Q: Which surface does this antibody Fv cover on its target, a Paenibacillus protein containing an antitoxin Xre/MbcA/ParS-like toxin-binding domain?

The target sequence is MELDVFLKAYKEENWKDYLEFCRGANVDYKTQLGEITLPEDIAVVLCYRFGENEATKWLHKQVPALGNIQPKELLSNERGQNILRAVLMRLPD

The starting design is VH: QVQLVESGGGVVQPGRSLRLSCAASGFTFSEKAMHWVRQAPGKGLEWVAIIRFIRNNKYYADSVKGRFTISRDNSKNTLHLQMNSLRAEDTAIYYCARDTFIYLEYDSYRVIDVWGQGTTVTVSS VL: QSVLTQPPSVSEAPRQRVTISCSGSSSNIEGYYINWYQQFPGKAPKLLIYYNNKRPSGVSDRFSGSKSGTSASLAISGLQSEDEAYYYCAASKRFYFRVVFGGGTKLTVL

Computed backbone of the complex, before any changes:
Amino acid sequence: MELDVFLKAYKEENWKDYLEFCRGANVDYKTQLGEITLPEDIAVVLCYRFGENEATKWLHKQVPALGNIQPKELLSNERGQNILRAVLMRLPD
Amino acid sequence: QVQLVESGGGVVQPGRSLRLSCAASGFTFSEKAMHWVRQAPGKGLEWVAIIRFIRNNKYYADSVKGRFTISRDNSKNTLHLQMNSLRAEDTAIYYCARDTFIYLEYDSYRVIDVWGQGTTVTVSS
Amino acid sequence: QSVLTQPPSVSEAPRQRVTISCSGSSSNIEGYYINWYQQFPGKAPKLLIYYNNKRPSGVSDRFSGSKSGTSASLAISGLQSEDEAYYYCAASKRFYFRVVFGGGTKLTVL
Repeated sequence: MELDVFLKAYKEENWKDYLEFCRGANVDYKTQLGEITLPEDIAVVLCYRFGENEATKWLHKQVPALGNIQPKELLSNERGQNILRAVLMRLPD
Repeated sequence: QVQLVESGGGVVQPGRSLRLSCAASGFTFSEKAMHWVRQAPGKGLEWVAIIRFIRNNKYYADSVKGRFTISRDNSKNTLHLQMNSLRAEDTAIYYCARDTFIYLEYDSYRVIDVWGQGTTVTVSS
Repeated sequence: QSVLTQPPSVSEAPRQRVTISCSGSSSNIEGYYINWYQQFPGKAPKLLIYYNNKRPSGVSDRFSGSKSGTSASLAISGLQSEDEAYYYCAASKRFYFRVVFGGGTKLTVL
């Protein structure tokens, strides 16, 4: 329920713009962070934001804005992935 | 009190370079994106460049791309604009401007909320 | 060249209401946030309206903004002589980092 607020805010157009901006920084990324396999677009943005090591740590943290779930839990389906994309777009940059 | 103070303007010949600086105070500089915006004499405002605080990611107006470089030094709370290959059409007042992040109920966005008083660059023979 | 069109000037008598238009296209207004800036002669611009219709703290409620389709408007009610200034609309997109300014409108009171 509370996570559906992020889906209301999610617009694919905005994600594509943000992804393009993140790609322009030419930061190295991996789609495999430890045991976690990421969609390429999410991997680009996570590694841009955090770097590989801190991205891996962040995926395992209980995040208060997510109701204290771990971000990696959102990766299991497309709805969860879009919630994660919306969350990444709300982070200060 | 939030304050932005530009410096480094002057009169130069075409093809020369100038480096502008902006001293920031009254806020956490390392957590804000910063802009340069210019205004030619008797003309309107023209966006020039942005630098983000994540990865110092940068973006430029087409009119200055390849000639101007925006940069920041978070240890000194300063923003810079290196202007190379200056042209007459670069003549303007150059403003340093802060970008701030605002949260709304279902959304968030960014806005230029604070401006410096500007520094004048004149490019003439 | 500006892709946002504002009238070069508007004028109106004191205590009256004036509207300043900002017109564009689906590529620079629709899907964008519109901000308004006030600039007195010889001074830096000041944020007047953000996110289409919101006022910063300290800005009089005589100023209001709206956006519809490919157009935005700034309305000023109860005009005062100190409202004489240039007014710029600006379009920005949350994650697209360019800011596009309108050409500016000179407001004359009386």

A: It covers a helical patch including D17, Y18, F21 and Y48, together with the end of the target chain, M89 to D93. Heavy CDR-H2 reaches F21, Y48 and D93, heavy CDR-H3 lies against R90, and light CDR-L3 meets N14 through F21. Numbering is sequential along each chain; binder residues are marked heavy or light, and the rest are the target's. Every structure here, and every gain, loss or tie, is a computed estimate rather than a measurement.

Q: What does heavy L104G + light K93R + light F97I do?

A: It is expected to give a weaker binder than the start. Light R93 keeps the salt bridge to D17, light I97 still meets F21, and heavy 104 only grazes R90 either way. Heavy R52 trades a backbone hydrogen bond for a salt bridge at D93. These modest shifts do not explain the loss.

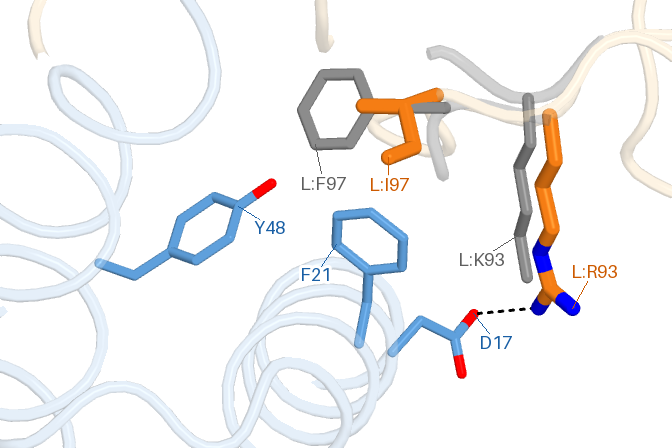
Light K93R + light F97I near target D17, F21 and Y48, with the old binder laid onto the new pose, old side chains gray, new ones orange and target residues blue. The close-ups each come from a single predicted structure, whose polar contacts are dashed; the text counts only contacts that most of the models share.

Q: And heavy F101D + light F95L + light F97Y?

A: Binding is expected to stay about the same, so the start remains the running best. Heavy D101 gives up the phenylalanine's packing on R90, light L95 loses N14 and D17, and light Y97 stays on F21. New hydrogen bonds, from heavy L104 to R90 and light R94 to the M89 and L91 backbone, may compensate.

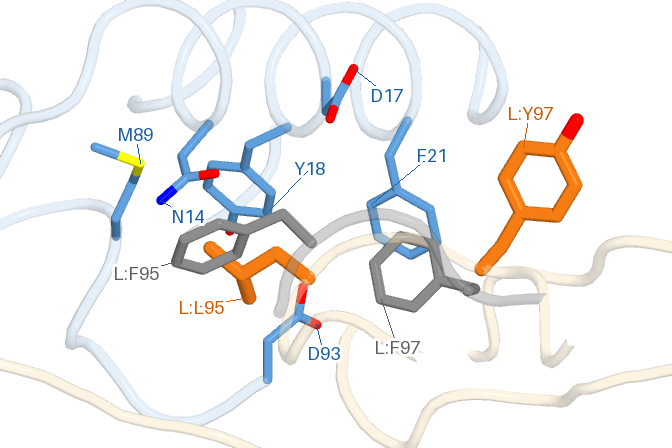
Light F95L + light F97Y with target N14, D17, Y18, F21, M89 and D93.

Q: What about heavy R52F alone?

A: This is expected to be a stronger binder, and it becomes the running best. Phenylalanine packs on F21 and D93 as arginine did, but cannot hydrogen bond to the D93 backbone. Neighboring heavy F53 now does that through its own backbone, and light R94 bonds to the M89 and L91 backbone, though heavy N57 and heavy D107 lose bonds. An aromatic ring plausibly suits the spot beside F21 better than a flexible, charged chain.

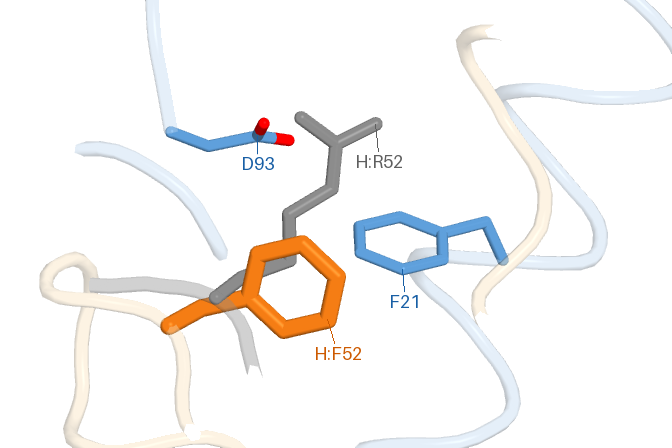
Heavy R52F beside target F21 and D93.

Q: How does light F97H compare with that?

A: No real change in binding is expected, and it is not kept. In the running best, this CDR-L3 position no longer touches the target consistently, and histidine does not either.

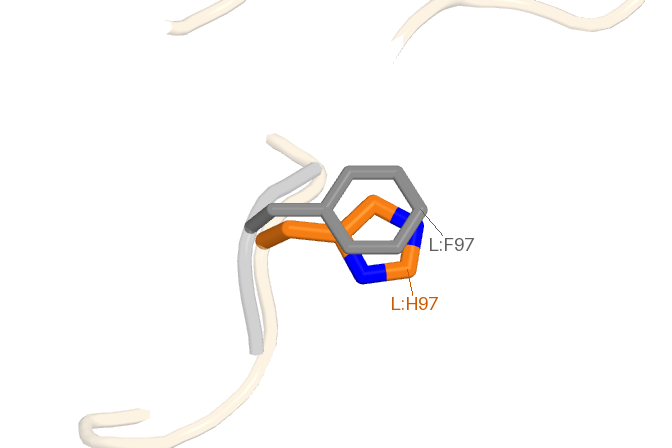
Light F97H, with no target residue close enough to draw.

Q: What follows from heavy R55P + light R94V + light F95I?

A: A much weaker binder is expected, with no reliably placed complex. Heavy R55 had rested on V27 and Y48, light R94 had bonded to the M89 and L91 backbone, and light F95 had covered D17, Y18 and M89. Valine cannot make those side-chain bonds and proline may distort CDR-H2, but the blame cannot be divided.

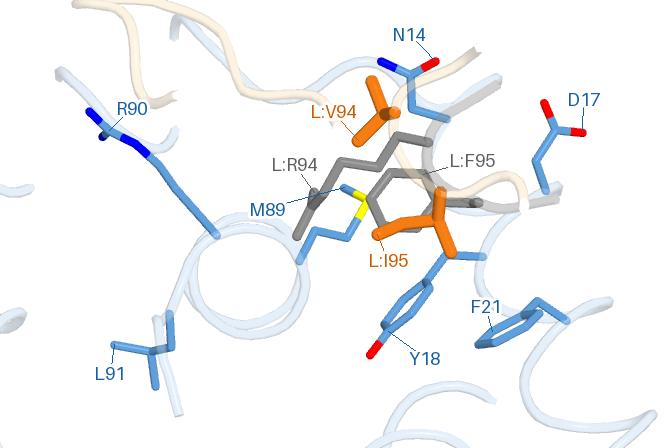
Light F95I + light R94V with target N14, D17, Y18, F21, M89, R90 and L91.

Q: Suppose the step is heavy F53H + heavy S108E + light F95M?

A: That design is expected to be a weaker binder. Heavy E108 gains a salt bridge to R90, but heavy H53 loses both the P92 packing and the backbone bond to D93, while light M95 lets go of M89. The new charge pair apparently cannot make up for what the two phenylalanines provided.

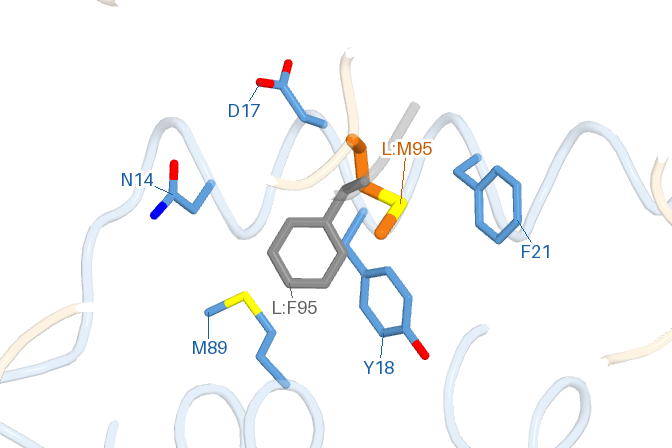
Light F95M with target N14, D17, Y18, F21 and M89.

Q: Where does heavy I54W + heavy E105N + light R94F land?

A: Far behind: it is expected to be a much weaker binder. Heavy W54 meets F21 and D93, abandoning the isoleucine's contacts with Y48 and R49. Heavy F52 comes off D93, and heavy F53 loses P92 and its D93 bond, suggesting that the bulky ring displaces the loop. Light F94 also forfeits the bonds to M89 and L91, while heavy 105 had little contact to lose.

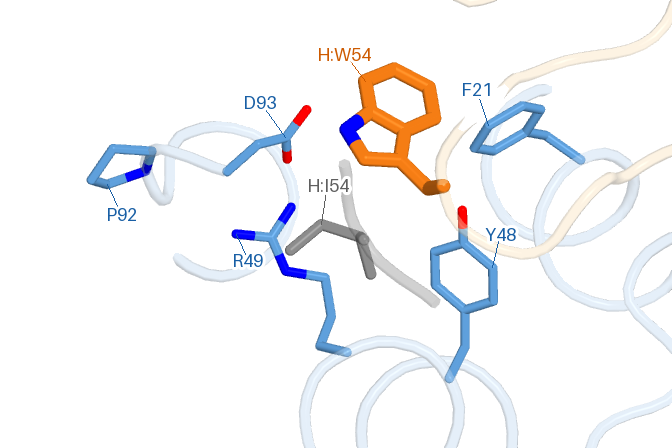
Heavy I54W with target F21, Y48, R49, P92 and D93.

Q: What does light F95L do by itself?

A: Leucine here is expected to make a weaker binder. It keeps Y18 and M89 but loses D17, and new backbone bonds from heavy I54 to Y48 and heavy D107 to R90 do not rescue it. The broader ring probably covers this helix better. The earlier tie involving this mutation had other changes and a different parent, which may have masked the cost.

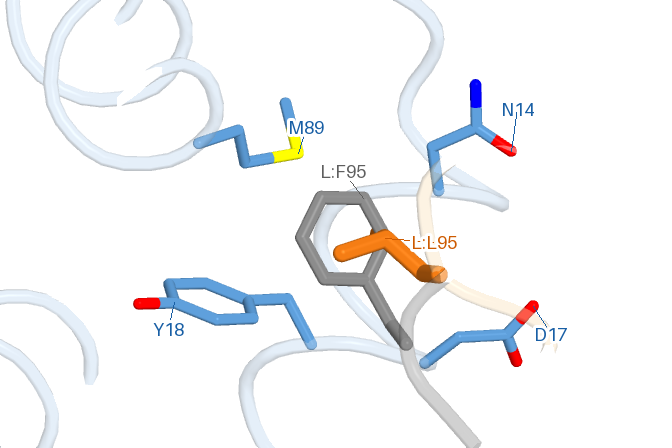
Light F95L with target N14, D17, Y18 and M89.

Q: How about heavy F52L + heavy F53R + light R94N?

A: The expectation is a far weaker binder, and its position on the target is uncertain. The step removes both rings that lay against F21, P92 and D93, and shortens the side chain that reached the M89 and L91 backbone. Disturbing both holds on the target's tail may be too much.

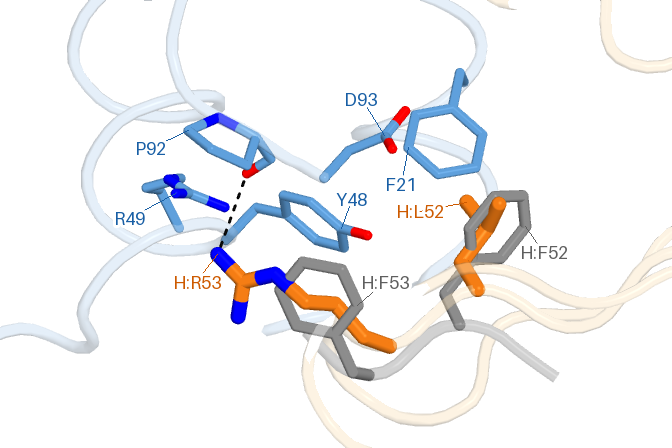
Heavy F53R + heavy F52L with target F21, Y48, R49, P92 and D93.

Q: And the single mutation heavy Y103E?

A: It is expected to bind about as well as the running best, which stays. Tyrosine packed on R90 and bonded to its backbone; glutamate packs there and forms a salt bridge, while heavy E105 adds a backbone bond. One polar interaction seems to replace another, perhaps because pairing charges also costs them their surrounding water.

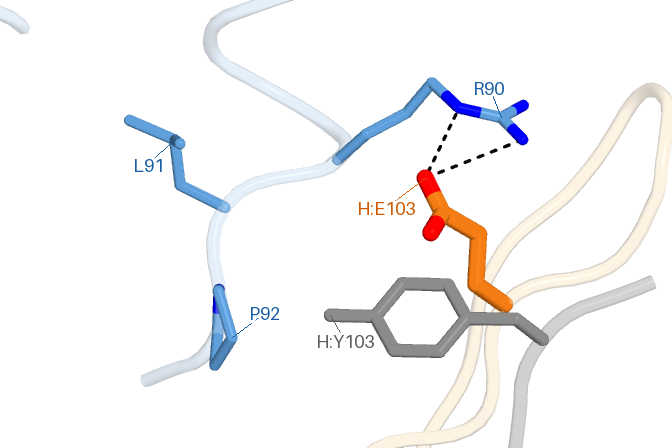
Heavy Y103E with target R90, L91 and P92.

Q: What happens with heavy F52R + heavy I54R + heavy E105G?

A: This one is expected to be a much weaker binder, and no dependable pose emerges. It undoes the favorable phenylalanine beside F21 and puts arginine where isoleucine packed on Y48, R49 and D93. Repulsion from R49 is one possible cause. Heavy E105 only brushed R90, though glycine could loosen its loop.

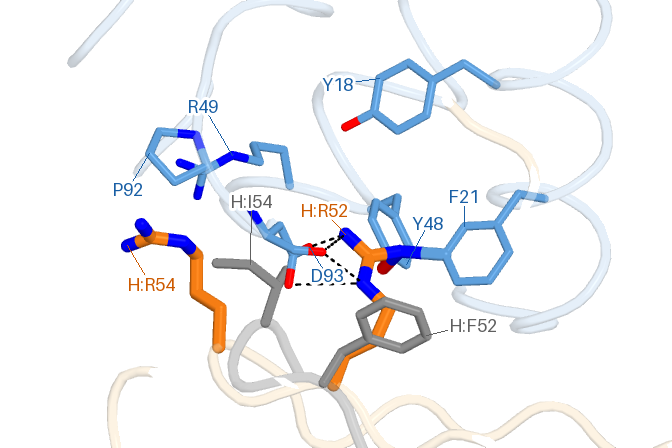
Heavy I54R + heavy F52R with target Y18, F21, Y48, R49, P92 and D93.

Q: What of heavy A33V + heavy F53Y + heavy L104W?

A: A much weaker binder is the expected result. Heavy Y53 keeps the packing on P92 and D93 and bonds to their backbone, and heavy 33, in CDR-H1, still just grazes D93. Heavy W104 loses a marginal R90 contact, and heavy Y106 leaves K8. All three side chains grow, so crowding is possible, but the contacts do not account for so large a drop.

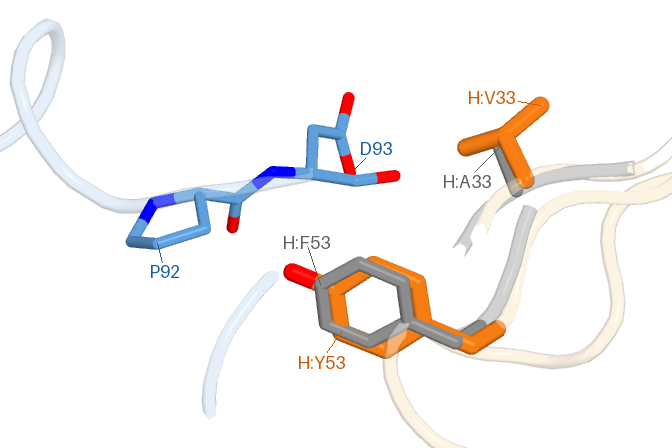
Heavy F53Y + heavy A33V with target P92 and D93.

Q: How does heavy N57R + heavy S108V + light F97H fare?

A: It is expected to be a stronger binder, and all three mutations enter the running best. Heavy N57 touched only A25; the longer arginine also packs on F21 and Y48 and bonds to the F21 backbone. Heavy V108 packs on R90, where serine merely skimmed M89. Light H97 makes no lasting contact and was neutral alone, so the heavy mutations are the likelier contributors.

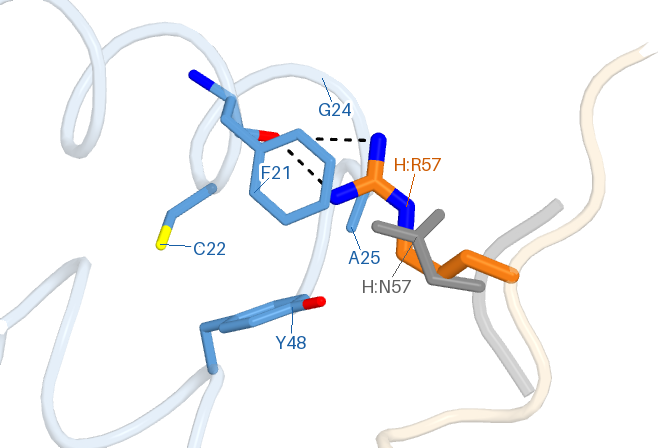
Heavy N57R with target F21, C22, G24, A25 and Y48.

Q: Does light Y96A matter?

A: Binding is expected to be essentially unchanged, and tyrosine stays. Neither side chain holds a contact with the target, so the ring seems dispensable in this design.

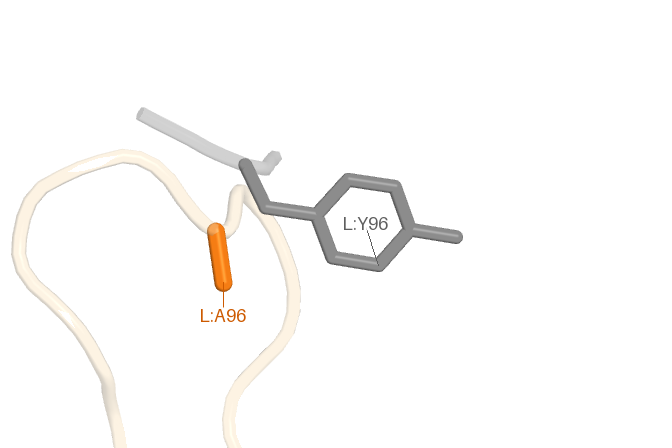
Light Y96A, with no target residue near enough to show.

Q: And light S92R + light Y96A + light R98E together?

A: They are expected to give neither a stronger nor a weaker binder, and are set aside. Light A96 brushes F21, while the other two positions stay clear of the target. Elsewhere, heavy R55 exchanges backbone bonds to C47 and Y48 for one to F50, and heavy R57 bonds to the Y48 backbone, which looks like an even trade.

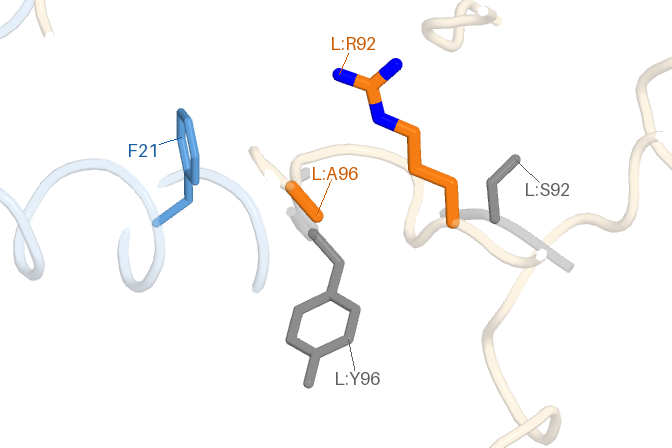
Light Y96A + light S92R with target F21.

Q: What comes of heavy N56G + heavy Y103Q + light S92R?

A: A stronger binder is expected, and this becomes the running best. Heavy Q103 keeps the bond to the R90 backbone without the tyrosine's packing. Heavy 56 and light 92 make no consistent contact before or after. CDR-H2 resettles, however: heavy I54 joins heavy F53 in bonding to D93 through its backbone but leaves Y48, and heavy R55 moves from V27 to the F50 backbone. Glycine may ease that turn, though no variant isolates it.

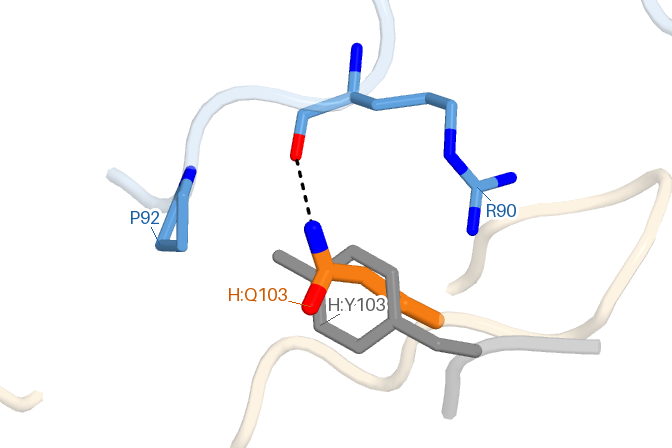
Heavy Y103Q with target R90 and P92.

Q: What about heavy Y59V + heavy Y106F + light K93R?

A: The design is expected to be a weaker binder, so none is kept. Heavy Y59 packed on F21 and hydrogen bonded to Y48, whereas valine hardly reaches F21. Heavy F106 shifts from K8 and A9 to V5 and K8, and light R93 gains a salt bridge to D17. Heavy F53 and heavy R55 lose their bonds to D93 and F50. Losing the tyrosine that links two target rings is a plausible, unisolated cause.

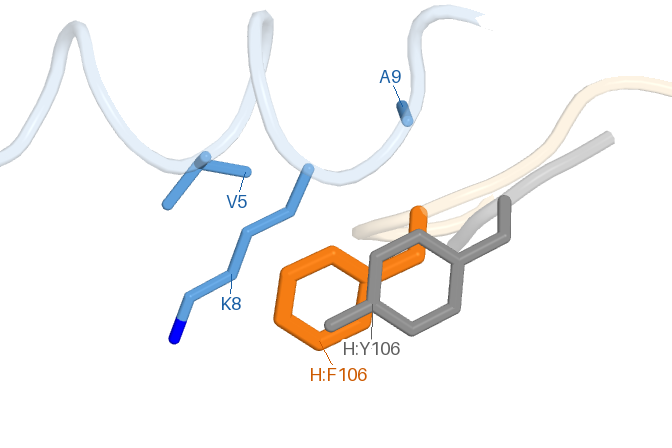
Heavy Y106F with target V5, K8 and A9.

Q: Which design is best overall?

A: The one carrying heavy R52F + heavy N56G + heavy N57R + heavy Y103Q + heavy S108V + light S92R + light F97H. It is expected to be a much stronger binder than the start, with a confidently modelled interface.

Its sequence is VH: QVQLVESGGGVVQPGRSLRLSCAASGFTFSEKAMHWVRQAPGKGLEWVAIIFFIRGRKYYADSVKGRFTISRDNSKNTLHLQMNSLRAEDTAIYYCARDTFIQLEYDVYRVIDVWGQGTTVTVSS VL: QSVLTQPPSVSEAPRQRVTISCSGSSSNIEGYYINWYQQFPGKAPKLLIYYNNKRPSGVSDRFSGSKSGTSASLAISGLQSEDEAYYYCAARKRFYHRVVFGGGTKLTVL

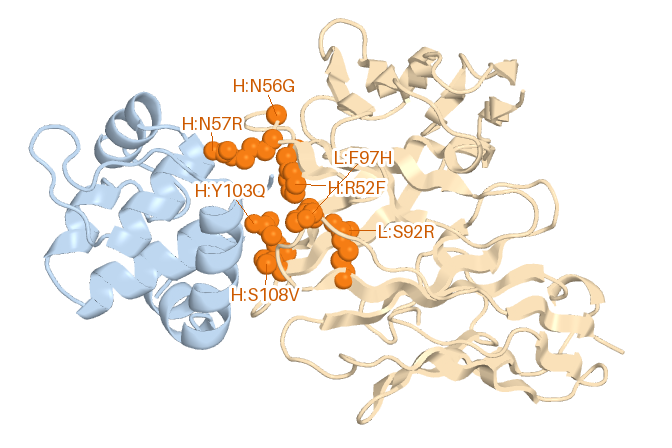
The whole final complex, with the target pale blue, the binder pale orange and side chains that differ from the start as orange spheres.

Q: So what does this target want from a binder?

A: The predictions favor aromatic packing around F21 and the target's tail, backed by hydrogen bonds involving the backbone. Single mutations give the clearest evidence: phenylalanine at heavy 52, against F21 and D93, and at light 95, across D17, Y18 and M89.

With less certainty, they favor heavy F53 on P92, a compact hydrophobic heavy I54 by R49, long arginines at heavy 55 and 57 reaching the backbone around Y48 and F50, heavy Y59 linking F21 and Y48, and light R94 as a hydrogen bond donor. Near R90, a polar heavy 103 and a small hydrophobic heavy 108 fit well. Light 96 and 97 appear tolerant.

The things to avoid are shrinking light F95, putting bulk or positive charge at heavy 54, and replacing light R94 together with CDR-H2 contact residues. Adding salt bridges to D17 or R90 is no shortcut either, since no step that introduces one improves predicted binding.